Reshaping a minibinder against regulator of nucleoside diphosphate kinase

A loop tyrosine stands out among the leucines, isoleucines and charged residues of this site on regulator of nucleoside diphosphate kinase from Rubripirellula obstinata. The binder is a helical protein of 67 residues.

Target sequence: MLPDIITMNSTIELIDLDRDESETLTLVYPDEASSAEGKLSILSPLGSELLGRRVGESVTLHLLQRETRKRVQKVAFQPERVGAFNL

Starting binder: DPEYKIRKFKLLLKLLKRLIERKKGNKKEIIELFFLAFETLKELPGDEKKKFKEKLMAFFFFFFKNN

Modelled complex:
Amino acid sequence: MLPDIITMNSTIELIDLDRDESETLTLVYPDEASSAEGKLSILSPLGSELLGRRVGESVTLHLLQRETRKRVQKVAFQPERVGAFNL
Amino acid sequence: DPEYKIRKFKLLLKLLKRLIERKKGNKKEIIELFFLAFETLKELPGDEKKKFKEKLMAFFFFFFKNN
Repeated sequence: MLPDIITMNSTIELIDLDRDESETLTLVYPDEASSAEGKLSILSPLGSELLGRRVGESVTLHLLQRETRKRVQKVAFQPERVGAFNL
Repeated sequence: DPEYKIRKFKLLLKLLKRLIERKKGNKKEIIELFFLAFETLKELPGDEKKKFKEKLMAFFFFFFKNN
């Protein structure tokens, strides 16, 4: 698995291409989701679009008649963790 | 992008396999992940789609039989 590919428990830096703003999120299981902690569910619209993306790739979300374009700027991840949380 | 969809599908299969083997996650969430995998499967190219469909169906029936 290449280190620049988003997997479960990846920490992802995204840049909003329209606003030039960045955000950092961690891709997690649905029961671990927390917006306050930046933990994004794999089942969310954004989370499901991020799985498998690489650094430099862009995603487009169409939510509530809005189009949001984001680019994967950086992936830092913990693909191997304690066994209870490993994917 | 067909390479992306193949990567995403393979990661979804790996995720499903781990959740089922480790008996993690609730049944509803696992079913929703199967749905996402099937939707991703529809976008895969050619003969890879047939092979992957058979694998995903096998995982689904195994899960249903044991849950």

All structures, and the effect of every replacement, are computed rather than measured. Each design is made from the best so far, called the parent. Residues belong to the binder unless assigned to the target.

1. Q: Would you expect L19A/I20V to destabilise the complex? A: No, it is likely stabilised, and this design becomes the parent. On helix 1, A19 still meets target Y29, while position 20 has no lasting contact. Y4 and K8 gain contacts with target L51, and the L15 backbone hydrogen-bonds to target Y29. A smaller residue at 19 may let the helix settle closer, though neither replacement is tested alone.

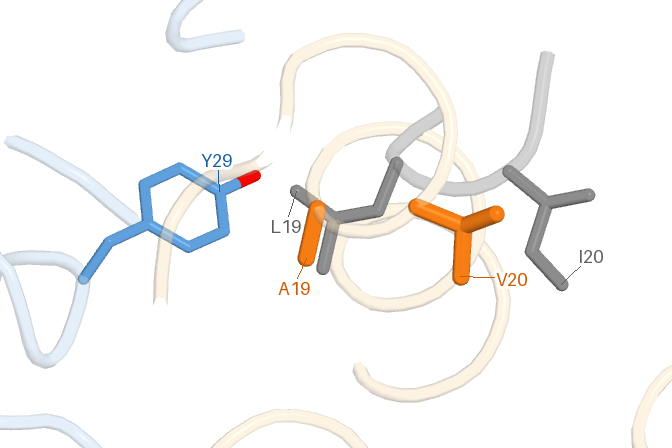
L19A/I20V with target Y29, showing old side chains in gray, new ones in orange and target residues in blue. Here and below, any dashes link polar atoms that lie close in one sampled model; the text follows the consensus of the predictions, so the two can differ.

2. Q: If we introduce Y4R/R7V, should the binder improve? A: No, expect a steep decline. In the parent, Y4 hydrogen-bonds to the backbone of target E49 and L51, while R7 bonds to the backbone of target G52 and pairs with target E57. The variant cannot be placed reliably, perhaps because this end of helix 1 loses its anchors.

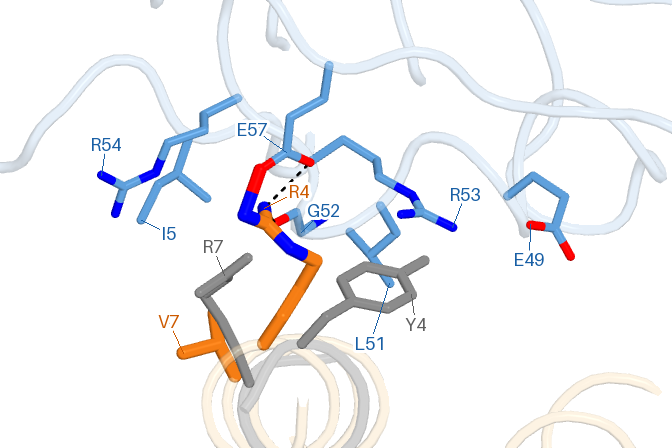
Y4R/R7V with target I5, E49, L51, G52, R53, R54 and E57.

3. Q: How does binding shift, if at all, with K8T/E32L? A: Predicted binding falls sharply, leaving the binder's position uncertain. The parent's K8 hydrogen-bonds to the backbone of target S48, and its E32, on helix 2, rests against target L43. Threonine may be too short to make that bond, but either replacement could be responsible.

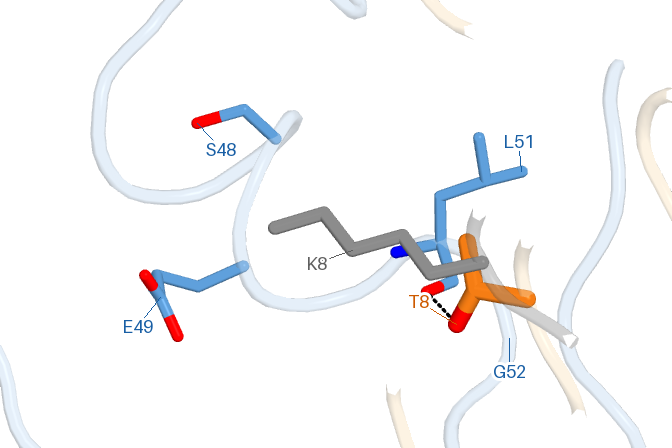
K8T with target S48, E49, L51 and G52.

4. Q: Would R7D/K23H destabilise the complex? A: Yes, it likely would. D7 gives up arginine's contacts with target I5 and G52, whereas loop position 23 only grazes target D31 either way. Aspartate probably lacks the reach, and its side chain cannot donate the hydrogen bond.

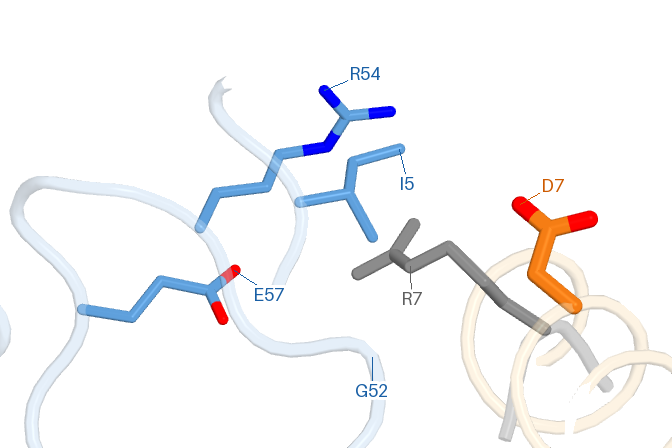
R7D with target I5, G52, R54 and E57.

5. Q: Should we expect Y4F/L15A to improve the binder? A: Yes, improvement is expected, and this is the new parent. F4 lies against target G52 and R53 without tyrosine's hydrogen bonds. A15 still touches target M8 and Y29, and loop residue K24 gains a backbone-to-backbone bond with target D31, although R7 loses its salt bridge. Less bulk at 15 may let the loop approach, but the two effects are not separated.

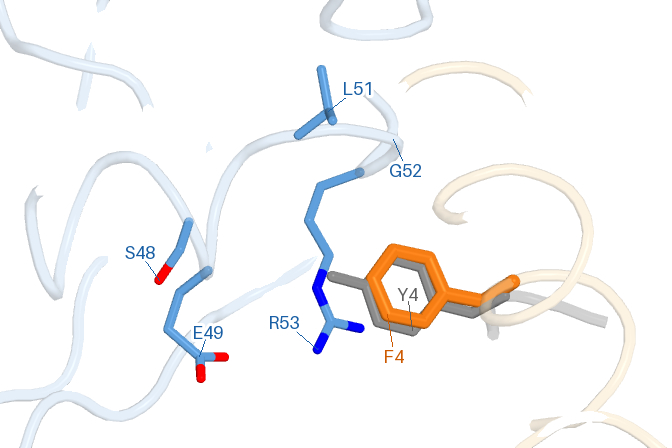
Y4F with target S48, E49, L51, G52 and R53.

6. Q: Does binding shift with R22K/F59N? A: It is predicted to shift downward. Neither position 22 on helix 1 nor 59 on helix 3 holds the target, before or after. K24 loses its contacts with target D31, suggesting an indirect effect.

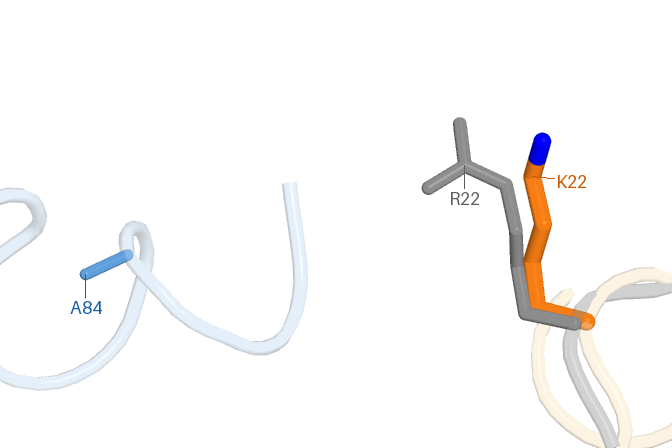
R22K with target A84.

7. Q: Would you expect R18T/M57K to destabilise the complex? A: No, stability likely stays about the same, so the parent is kept. T18 touches target Y29 as arginine does, so this contact seems not to need a charge. Position 57 remains off the interface.

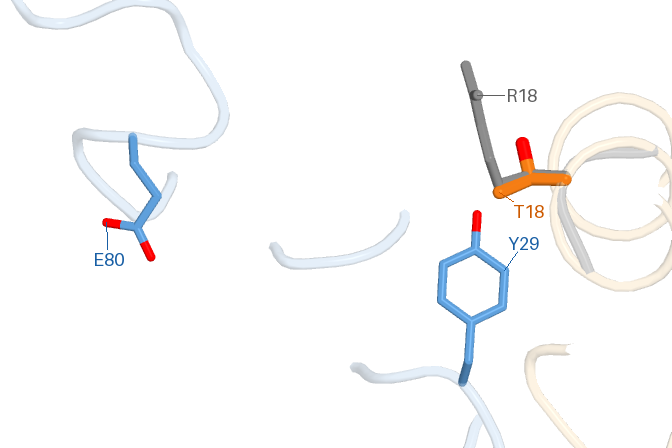
R18T with target Y29 and E80.

8. Q: If we introduce F4Y/E32D, should the binder improve? A: No, expect no meaningful change, and the parent stays. Y4 regains its bonds to the target backbone and adds one to target R53, while D32 still meets target L43. The hydroxyl's bonds may only repay the cost of removing it from water.

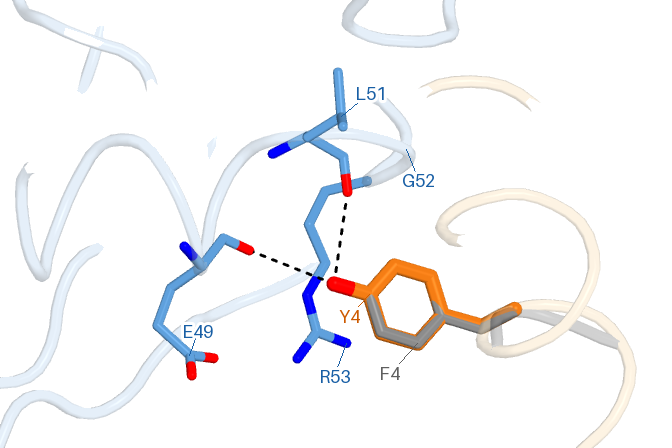
F4Y with target E49, L51, G52 and R53.

9. Q: Can you tell how binding shifts with E21K/F61A? A: Modelled binding drops a long way. Neither position engages the target in either design, so their contacts do not explain it. K24 lets go of target Y29 and D31 while R22 takes them up. Removing a large hydrophobic side chain from helix 3 might disturb the binder's own packing.

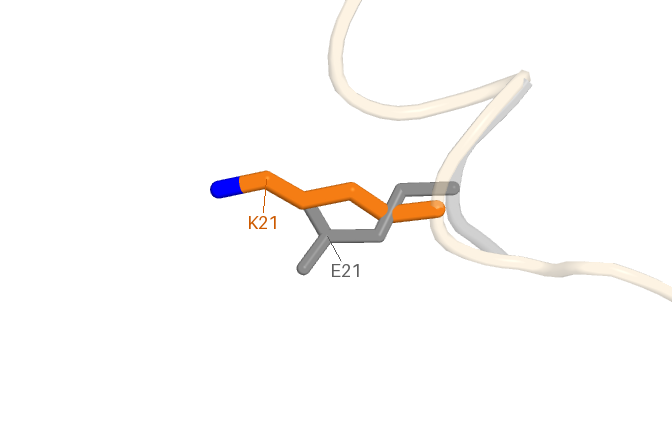
E21K, with no target residue near enough to draw.

10. Q: Would R7Q/E29D destabilise the complex? A: Yes, it is likely destabilised. Q7 only brushes target I5 and G52, and D29 on helix 2 keeps target P30 but loses target L43. The K24 backbone bond also goes. Both new side chains are shorter, so lost reach is a plausible cause.

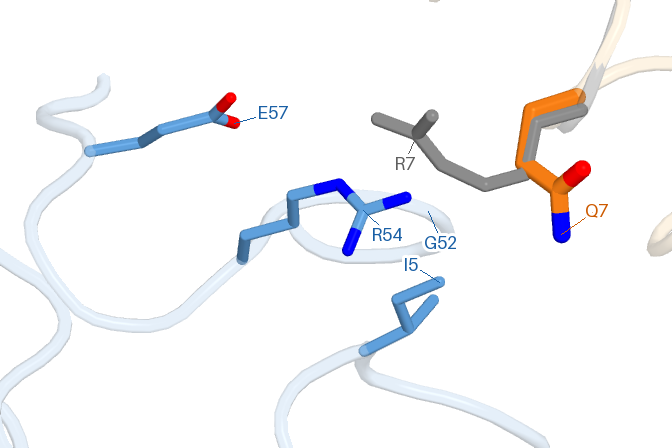
R7Q with target I5, G52, R54 and E57.

11. Q: Should K8S/R22M improve the binder? A: No, expect a severe decline, with no dependable bound arrangement. In the parent, R22 has no regular target partner, while K8 bonds to the backbone of target S48. As in design 3, a short side chain at 8 may fail to span that gap, though position 22 could contribute.

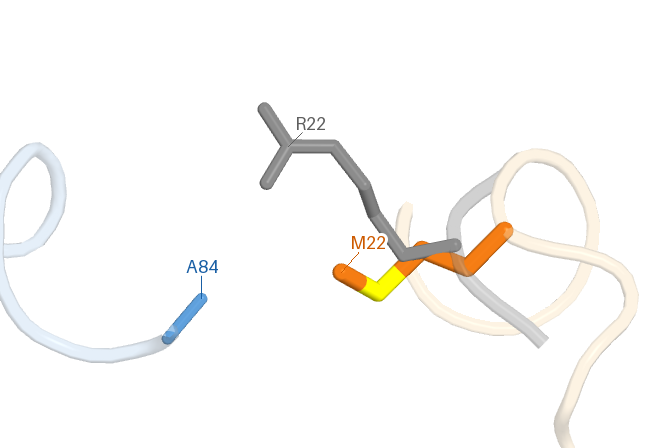
R22M laid onto the parent's pose, with target A84.

12. Q: How does binding shift, if at all, with L11D/L33R? A: It is predicted to plunge, and no convincing complex emerges. The parent's L11 sits against target T7 and L51, and its L33 against target I42 and L43. Burying charges on these largely nonpolar patches is probably costly.

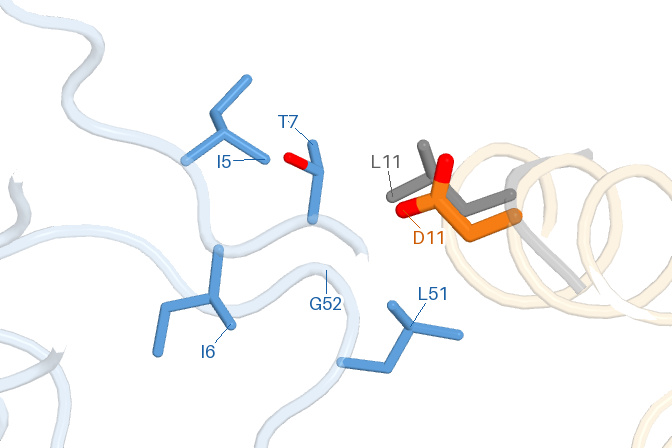
L11D laid onto the parent's pose, with target I5, I6, T7, L51 and G52.

13. Q: Would you expect F4M/A15E to destabilise the complex? A: Yes, likely by a wide margin, and the binder's placement becomes unclear. Methionine removes the flat ring lying on target G52 and R53, while glutamate adds bulk and charge where alanine meets target M8 and Y29. Either could spoil the fit.

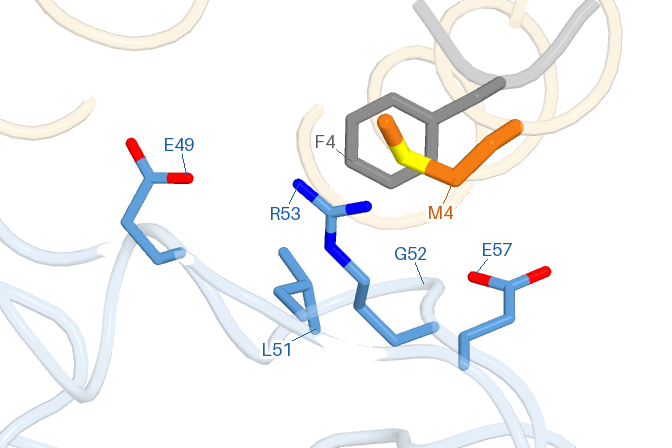
F4M with target E49, L51, G52, R53 and E57.

14. Q: If we introduce R7W/L12V, should the binder improve? A: No, expect a large decline, without a trustworthy bound structure. Rigid tryptophan may be unable to copy arginine's bond to target G52, and valine may fall short of target L51, which L12 touches.

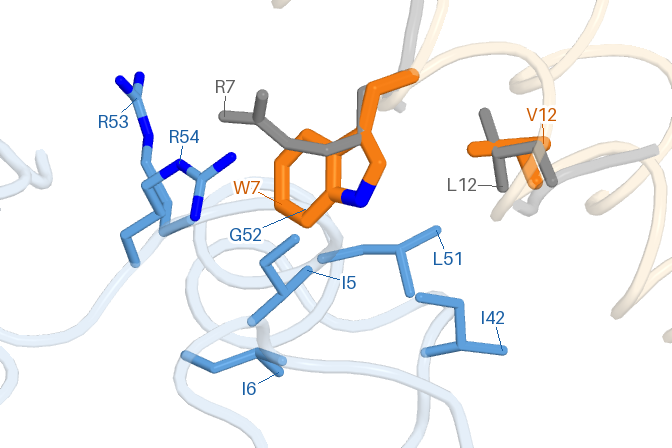
R7W/L12V laid onto the parent's pose, with target residues including I5, I42, L51 and G52.

15. Q: Does binding shift with L11Y/L33Q? A: Computed binding shifts far downward. Y11 keeps target L51 but trades target T7 for M8, Q33 loses target I42, and the K24 backbone bond disappears. Together with design 12, this suggests that at least one of these positions needs leucine's size and nonpolar character.

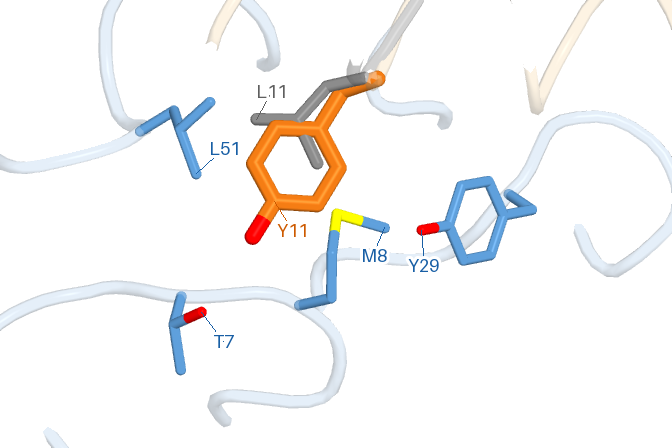
L11Y with target T7, M8, Y29 and L51, the parent laid onto the new pose.

16. Q: Would R7N/A19V destabilise the complex? A: Yes, it likely would. N7 keeps no firm contact with the target. V19 still touches target Y29, but A15 no longer does. Asparagine seems too short, and valine may nudge the helix away from the ring.

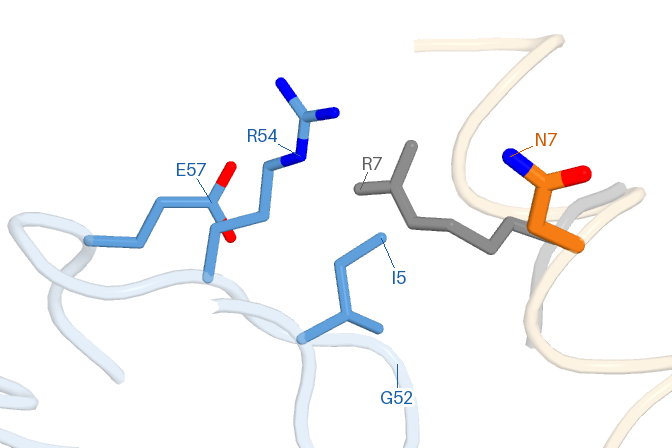
R7N with target I5, G52, R54 and E57.

17. Q: Should we expect R7L/L11Y to improve the binder? A: No, expect a sharp decline. L7 lacks the bond to target G52 and merely skims target T7 and F85. Y11 leaves target L51 to lie against target T7, M8 and F85, and K24 loses its backbone bond. Helix 1 appears displaced.

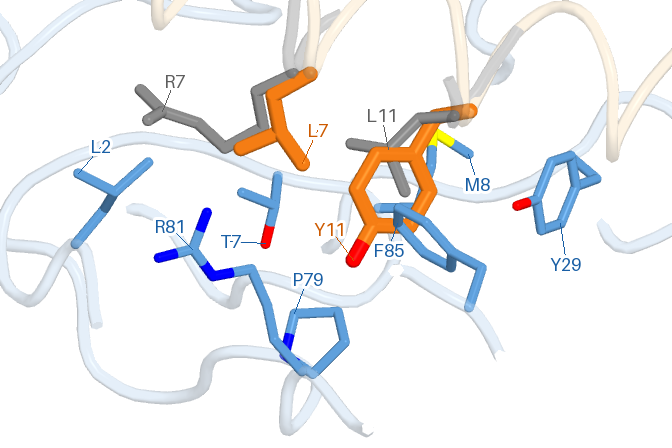
R7L/L11Y with target residues including T7, M8, Y29 and F85, the parent laid onto the new pose.

The best overall is design 5, which carries Y4F/L15A/L19A/I20V. It is predicted to bind far better than the starting binder, with a confidently modelled interface.

Final binder: DPEFKIRKFKLLLKALKRAVERKKGNKKEIIELFFLAFETLKELPGDEKKKFKEKLMAFFFFFFKNN

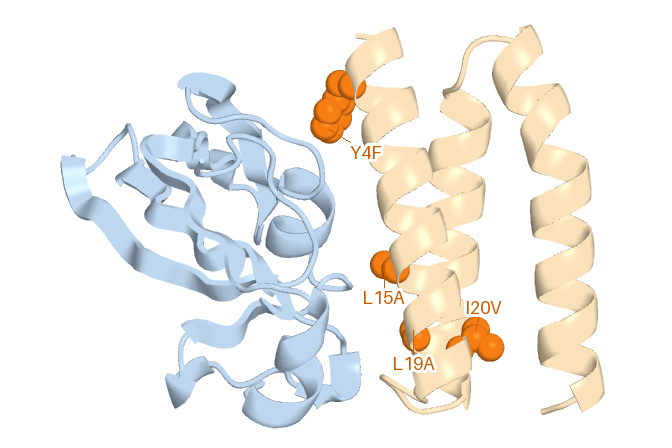
The final complex, with the target pale blue, the binder pale orange and side chains that differ from the start as orange spheres.

What does this target want from a binder? Replacements come in pairs here, so preferences at single positions are inferences. On helix 1, the predictions favor phenylalanine or tyrosine at 4 against target G52 and R53, and the long hydrogen-bond donors R7 and K8 reaching the backbone of target G52 and S48. They favor leucines at 11 and 12 around target L51, and alanines at 15 and 19 beside target Y29. Beyond that helix, they favor a loop whose K24 backbone meets target D31, and leucine at 33 on target I42 and L43.

The predictions tolerate threonine at 18, aspartate at 32 and lysine at 57. They disfavor designs that replace R7, shorten K8, remove the ring at 4, enlarge 15 or 19, or put charged, polar or bulkier residues at 11 and 33. Designs lacking F59 or F61 also fare worse, so a position away from the interface is not necessarily free to change.